Shaping a nanobody against a Halomonas DUF2170 protein

We begin with a nanobody that has no reliably predicted way of sitting on its target, a DUF2170 family protein from Halomonas. Every structure here is computed, and every effect comes from comparing modelled interfaces rather than from measurement.

The target sequence: MTSITSIKNDIAEHVMWNLDLQHDCIRITNDDEIDVYLAHHGHQIIIESLLFESDAVIDSASLNDHILRTHQLLPLSSVGIKNIGGVDYYIAFGALSSTSSSQDIIHEIDVLMSNIPKFVSAYSDHIRVGEPA

The starting nanobody: QVQLQESGGGLVQSGGSLRLSCAASRNWFLFFKVGWYRQAPGNQRELVASIRGEDSTDYVDSVKGRFTISRDIAENTVYLQMNSLNPEDTAVYYCKGEGRLSGRFYDYWGKGTQVTVSS

Modelled complex:
């Protein structure tokens, strides 16, 4: 059985990312200050990063349709909606078997980090500019 | 902190061309919108051109057909190609990046670059 702590120790030897162990996840931050959260849930390791909150979206039906048609075009990462602390967020995420190697986990994180700017750019026409009111 | 730096300004004769560049200091520019603005002496800063996403562009009427905004995501750079320049285009040109990441809003201005078009 792989623990979140052992995952952190294993990947820390091979990366230059900042790894911060929290209650039930690892916060992973690269030099571009992109945050990825890694969690272990039963048979899966989930890595995820927040894109934007749902209340920043101009027309969620239009955006959701566009996401469903396009998110698979980027490798290894998907887009979904997750409720966090009572707030709905659009997230980019990847899922791995809990038996995945450290190299597989590192690769998945690296790809997710490289995809974040691409997802944000691809969906930016659906997001309000400026601070929410 | 993200820093934006404009380059490519200078003195050019009427009818000439310049290409402005706006580069971000870090690769987390996750900008929803990047805009070029200009300010002539005694005037307010005005939007000239903007780009959202891959190719959603908008231009003020006075530059349509002459200016082209584009983005190179790999180089983390936004360009403004300015053709058929006239003296009325003389101004300090600023880039502004607006973006969102992890629930945070980003709003950064560059320092500006002078464009002077002689008659």
């Amino acid at each position: 059985m792989t623990s979140i702590t052992s995952i952190k120790n294993d990947i820390a030897e091979h990366v230059m990312w900042n790894l911060d162990l929290q209650h039930d996840c690892i916060r992973i931050t690269n030099d571009d200050e992109i945050d990825v959260y890694l969690a272990h849930h039963g048979h899966q390791i989930i890595i995820e990063s927040l894109l934007f909150e749902s209340d920043a979206v101009i027309d969620s039906a239009s955006l959701n349709d566009h996401i469903l048609r396009t998110h698979q075009l980027l490798p290894l990462s998907s887009v979904g909606i997750k409720n966090i602390g009572g707030v709905d967020y659009y997230i980019a995420f990847g899922a791995l078997s809990s038996t995945s190697s450290s190299q597989d986990i590192i690769h998945e994180i690296d790809v997710l980090m490289s995809n974040i700017p691409k997802f944000v750019s691809a969906y930016s026409d659906h997001i309000r500019v400026g601070e929410p009111a | 902190q993200v820093q934006l730096q404009e380059s490519g300004g200078g003195l050019v004769q009427s009818g000439g061309s310049l290409r402005l560049s706006c580069a971000a200091s870090r690769n987390w520019f996750l900008f929803f919108k990047v805009g070029w603005y200009r300010q002539a002496p005694g005037n307010q800063r005005e939007l000239v051109a903007s780009i959202r996403g891959e190719d959603s562009t908008d231009y003020v009427d006075s530059v349509k057909g002459r200016f082209t905004i584009s983005r190179d995501i790999a180089e983390n750079t936004v360009y403004l190609q300015m053709n058929s320049l006239n003296p009325e285009d003389t101004a300090v040109y600023y880039c502004k990046g607006e973006g969102r990441l992890s629930g945070r809003f980003y709003d950064y201005w560059g320092k500006g670059t002078q464009v002077t078009v002689s008659s």

Residues are numbered sequentially along each chain, without an antibody numbering scheme. All mutations are in the binder, whose binding loops are CDR1, CDR2 and CDR3. Each round starts from the best design so far, the template, and is judged against it.

What's the likely effect of E54S+R100S? A predicted gain in binding, and this becomes the template. A definite pose appears, with S54 in CDR2 hydrogen-bonding to target D125 and, through its backbone, to target S124, both in a helix. In CDR3, S100 bonds to the backbone of target L51, in a strand. Removing a glutamate near an aspartate may relieve repulsion, but we cannot divide the credit between the mutations.

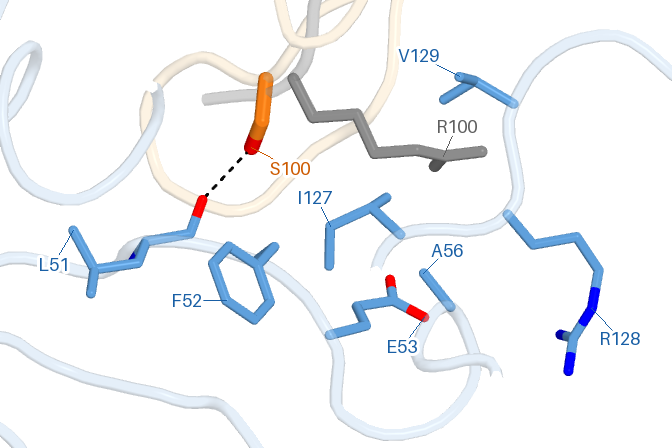
R100S near target L51, F52 and I127, with the old side chain gray, the new one orange and target residues blue. The close-ups each come from a single predicted structure, whose polar contacts are dashed; the text goes by what most predictions agree on, which may be fewer bonds.

Does the S56R variant lose affinity for the target? Yes, predicted affinity is lost, so we keep the template. An arginine in CDR2 could in principle pair with target D125, but it only grazes that residue, as the serine did. Meanwhile binder R52 stops resting against target D125, and binder F31 settles onto target P117 and S121, apparently a poor exchange.

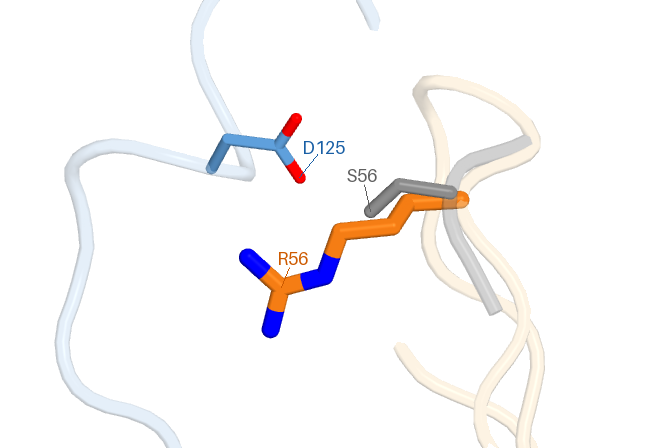
S56R beside target D125.

Does binding survive K33V intact? Yes, it is predicted to stay about the same, and the template is unchanged. Lysine and valine at this CDR1 position both lie against target V129, which suggests that the contact needs some hydrocarbon more than a positive charge.

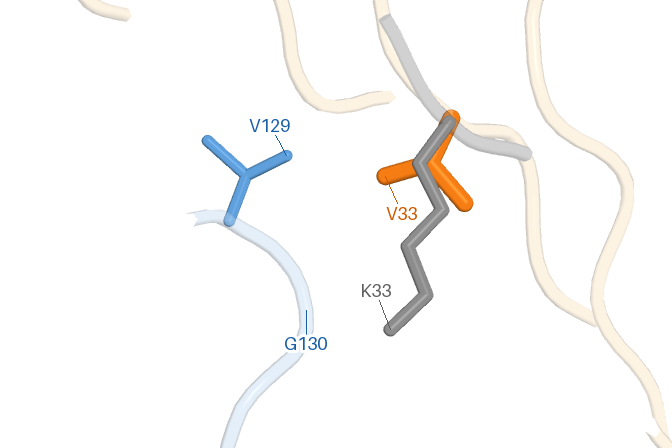
K33V with target V129 and G130.

What happens to affinity when S54Y is introduced into the binder? Predicted affinity falls sharply, and the serine stays. Where S54 hydrogen-bonded to target S124 and D125, the variant cannot be placed reliably at all. A bulky ring probably does not fit where CDR2 runs so close to the helix.

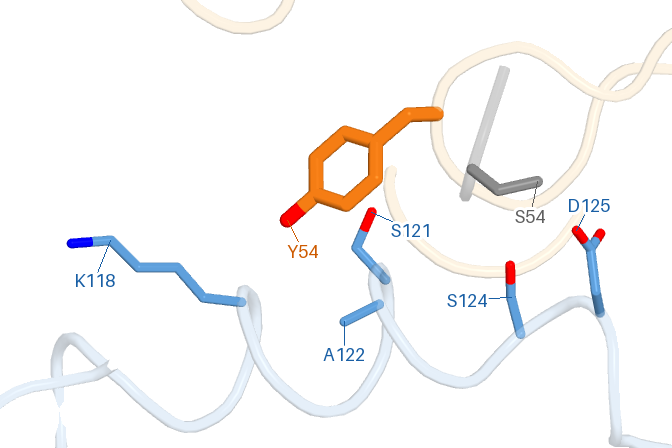
S54Y laid onto the template's pose, near target S121, S124 and D125.

What should we expect from G53S? A loss in modelled binding, so the glycine remains. Its backbone, in CDR2, bonds to target S121 and S124, whereas serine bonds only to S124. Neighbouring S54 also loses its backbone bond to target S124, although binder G103 gains one to target L50. Even a small side chain seems to disturb how this loop meets the helix.

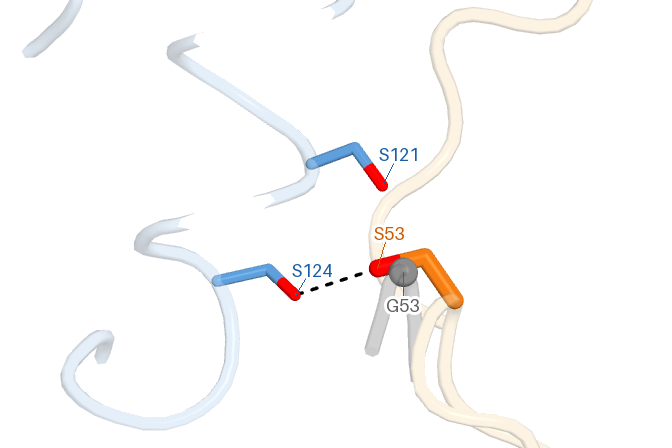
G53S with target S121 and S124.

Does the F105R variant lose affinity? No, it gains predicted affinity and becomes the template. The phenylalanine in CDR3 lay against target F52, A56 and I127. Arginine trades these contacts for a hydrogen bond to the backbone of target R128, while binder G103 pairs backbone to backbone with target L50. The new polar bonds apparently outweigh the lost hydrophobic contact.

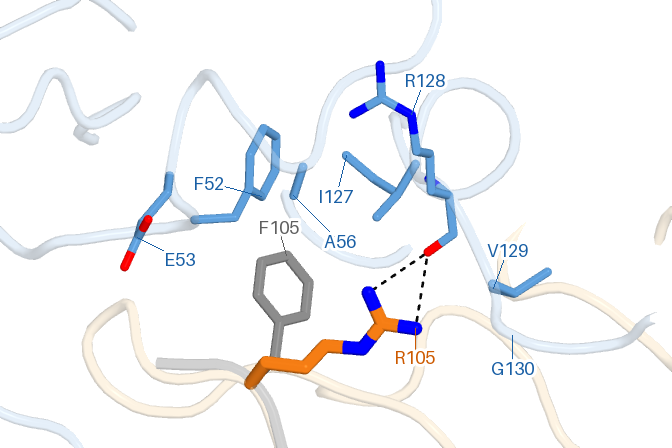
F105R among target F52, A56, I127 and R128.

Does binding survive R26G+S102R+G103I intact? No, in the prediction it weakens greatly, no dependable pose remains, and we drop all three. In the template, R26 in CDR1 touches target D32, while in CDR3 S102 bonds to target D35 and G103 to target L50. Larger side chains may crowd these strands, but this round cannot tell us which mutation does the damage.

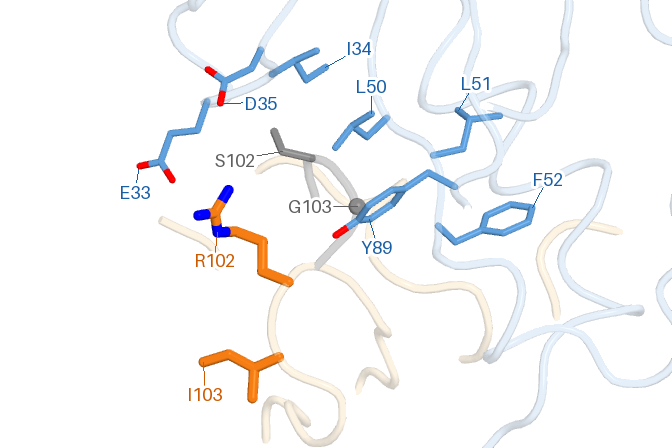
S102R and G103I laid onto the template's pose, near target D35, L50 and Y89.

What happens to affinity with S102V alone? Computed affinity falls steeply, again without a settled pose, and the template stands. Serine both touches target D35 and hydrogen-bonds to it. Valine has no hydroxyl to offer, and a branched, greasy side chain plausibly sits badly beside that carboxylate.

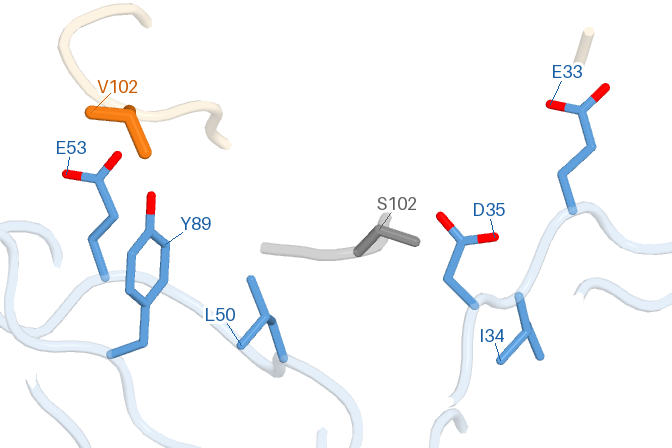
S102V laid onto the template's pose, near target E33, I34 and D35.

What's the likely effect of F29L+S102N? Binding is predicted to improve, and both are carried forward. In CDR1, L29 keeps the phenylalanine's contact with target P117 and also meets target S121, where the backbones hydrogen-bond. N102 preserves the serine's hold on target D35, adds bonds to the backbone of target E33 and D35, and leans on target I34. An amide, able to donate and accept hydrogen bonds, suits exposed strand backbone, though either mutation could account for the gain.

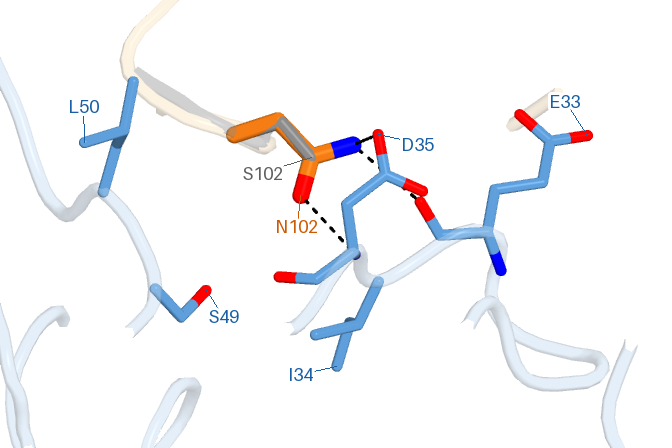
S102N with target E33, I34 and D35.

Does the G53H+S54Y variant lose affinity? Yes, the predicted loss is large, and neither is kept. H53 merely rests on target S121, without the glycine's backbone bonds, and Y54 gives up the bond to target D125 for no lasting contact. Binder L29 also lets go of target S121, and new CDR1 contacts with target I34 and V129 do not compensate. Again CDR2 seems to lack room here.

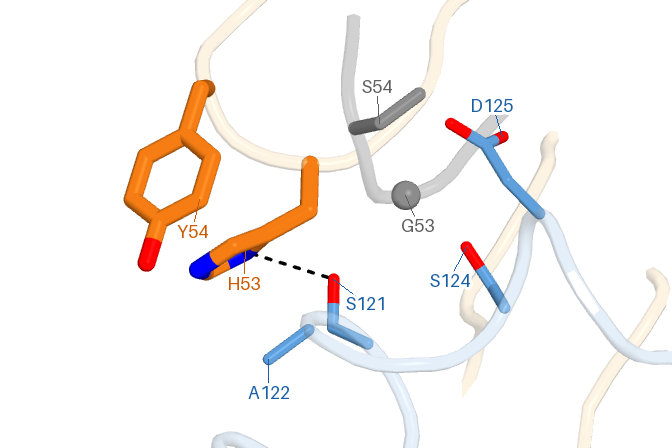
G53H+S54Y near target S121, S124 and D125.

Does binding come through F32S+K33D intact? No, it is predicted to weaken, so the template stays. In CDR1, F32 nestles among target F52, V120, S124 and I127, and serine holds none of them. K33 touches target V129 and bonds to the backbone of target G130, while aspartate only brushes target S124. Binder W28 also takes over from L29 at target P117. Losing the ring is a plausible cause, but the charge reversal may matter too.

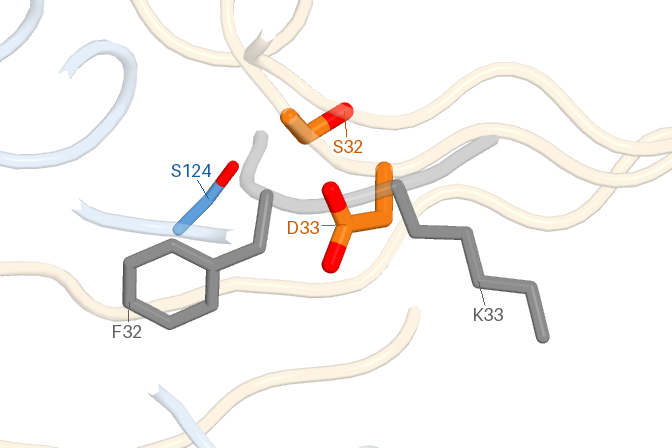
F32S+K33D near target S124, with the old binder laid onto the new pose.

What happens to affinity when we introduce V34M? Modelled affinity falls, and we keep the valine. Neither side chain at this CDR1 position makes a lasting target contact, so direct contacts do not explain the result. The loop may shift: binder L29 loses its hold on target P117 and its backbone bond to target S121, while binder W28 and F31 move onto that proline.

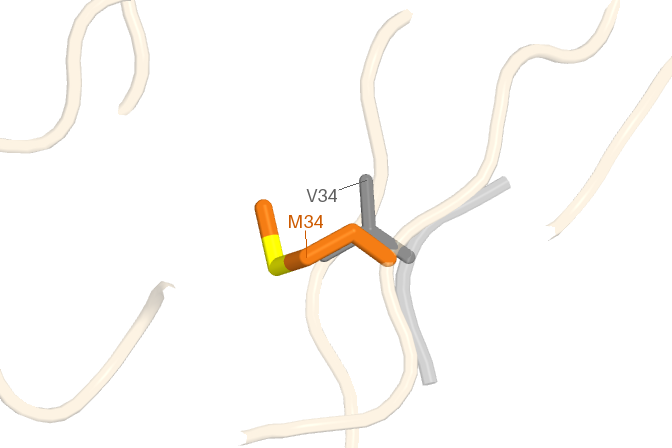
V34M, with no target residue close enough to be drawn.

What is W28L+G99M+G103A likely to do? It is expected to improve binding, and the trio enters the template. Positions 28 in CDR1 and 99 in CDR3 have no consistent target contact before or after. Where G103 offered a backbone bond, A103 tucks against target L50, F52 and Y89. Elsewhere, binder S54 regains its backbone bond to target S124, and binder F32 exchanges target F52 for V129. A methyl group filling a hydrophobic nook is an attractive explanation, but G103A is not tested alone.

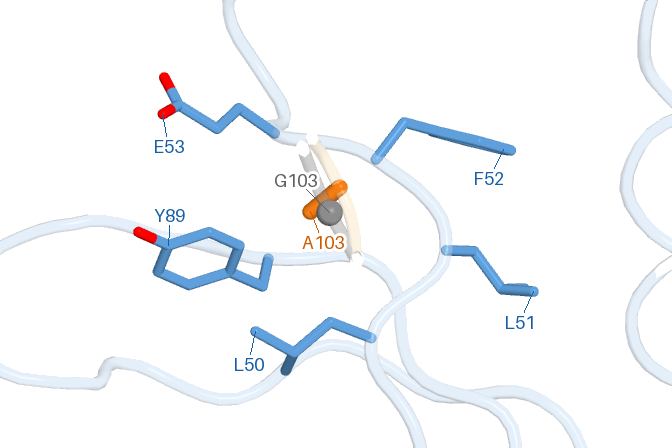
G103A among target L50, F52 and Y89.

Does the E98D variant lose affinity? No, it is predicted to gain, and it becomes the template. The glutamate in CDR3 bonded to the backbone of target G130. The shorter aspartate instead sits against target V129, and binder R105 now reaches target A56. Since the charge is unchanged, the benefit probably comes from fit.

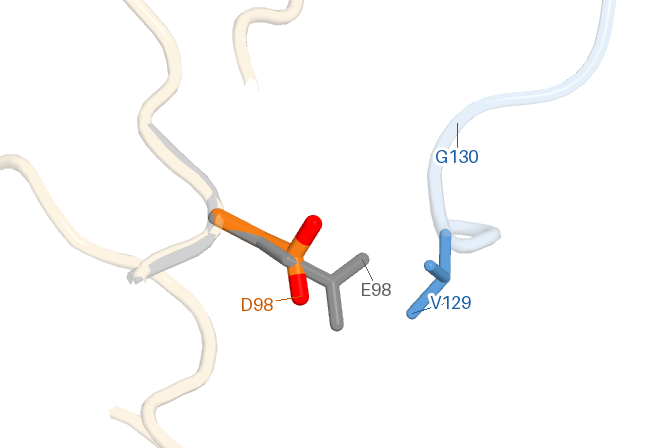
E98D with target V129 and G130.

Does binding survive F32N+D98A intact? No, computed binding weakens, and we retain the template. F32 spans target S124, I127, R128 and V129, but asparagine reaches only S124. A98 still touches target V129. Binder R52 gains a salt bridge to target D125, while binder S100 loses its bond to target L51. This again suggests that the ring is useful, though both of its replacements came with a second mutation.

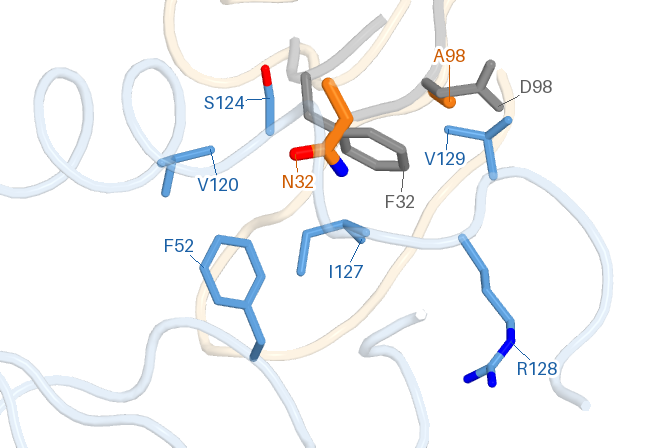
F32N+D98A near target S124, I127, R128 and V129.

The best design overall is therefore the template produced by E98D, carrying W28L+F29L+E54S+E98D+G99M+R100S+S102N+G103A+F105R. It is predicted to bind far better than the starting nanobody, with a confidently modelled interface.

Its sequence: QVQLQESGGGLVQSGGSLRLSCAASRNLLLFFKVGWYRQAPGNQRELVASIRGSDSTDYVDSVKGRFTISRDIAENTVYLQMNSLNPEDTAVYYCKGDMSLNARRYDYWGKGTQVTVSS

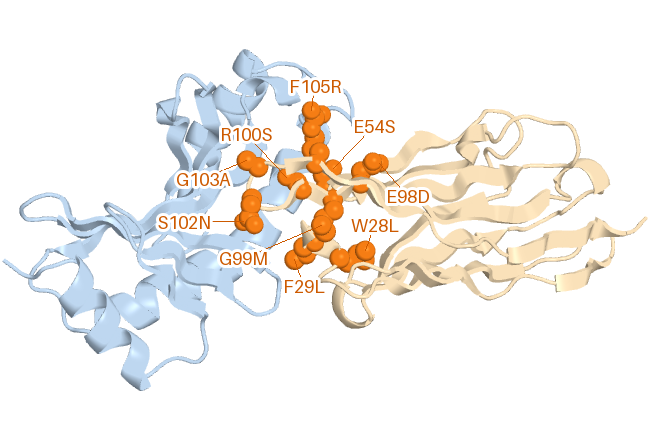
The whole final complex, with the target pale blue, the binder pale orange and side chains that differ from the start as orange spheres.

So what does this target want from a binder? Along the target helix bearing S121, S124 and D125, the predictions favor a close approach by CDR2, with glycine at 53, serine at 54 and R52 bonding to target backbone. From CDR1 they favor hydrophobic cover, with L29 and L30 on target P117 and F32 across target S124 and I127 to V129. Binder R26 adds a salt bridge to target E33.

In CDR3, the predictions favor polar side chains that reach target backbone: serine at 100 for target L51, asparagine at 102 for target E33 and D35, and arginine at 105 for target R128. Compact residues complete the fit, with alanine at 103 against target L50, F52 and Y89, and aspartate at 98 against target V129.

The predictions argue against enlarging binder positions 53 and 54, and against valine at 102, arginine at 56 or methionine at 34. Less certainly, because the evidence comes from combined mutations, they also disfavor removing the ring at 32 or placing bulky side chains at 102 and 103.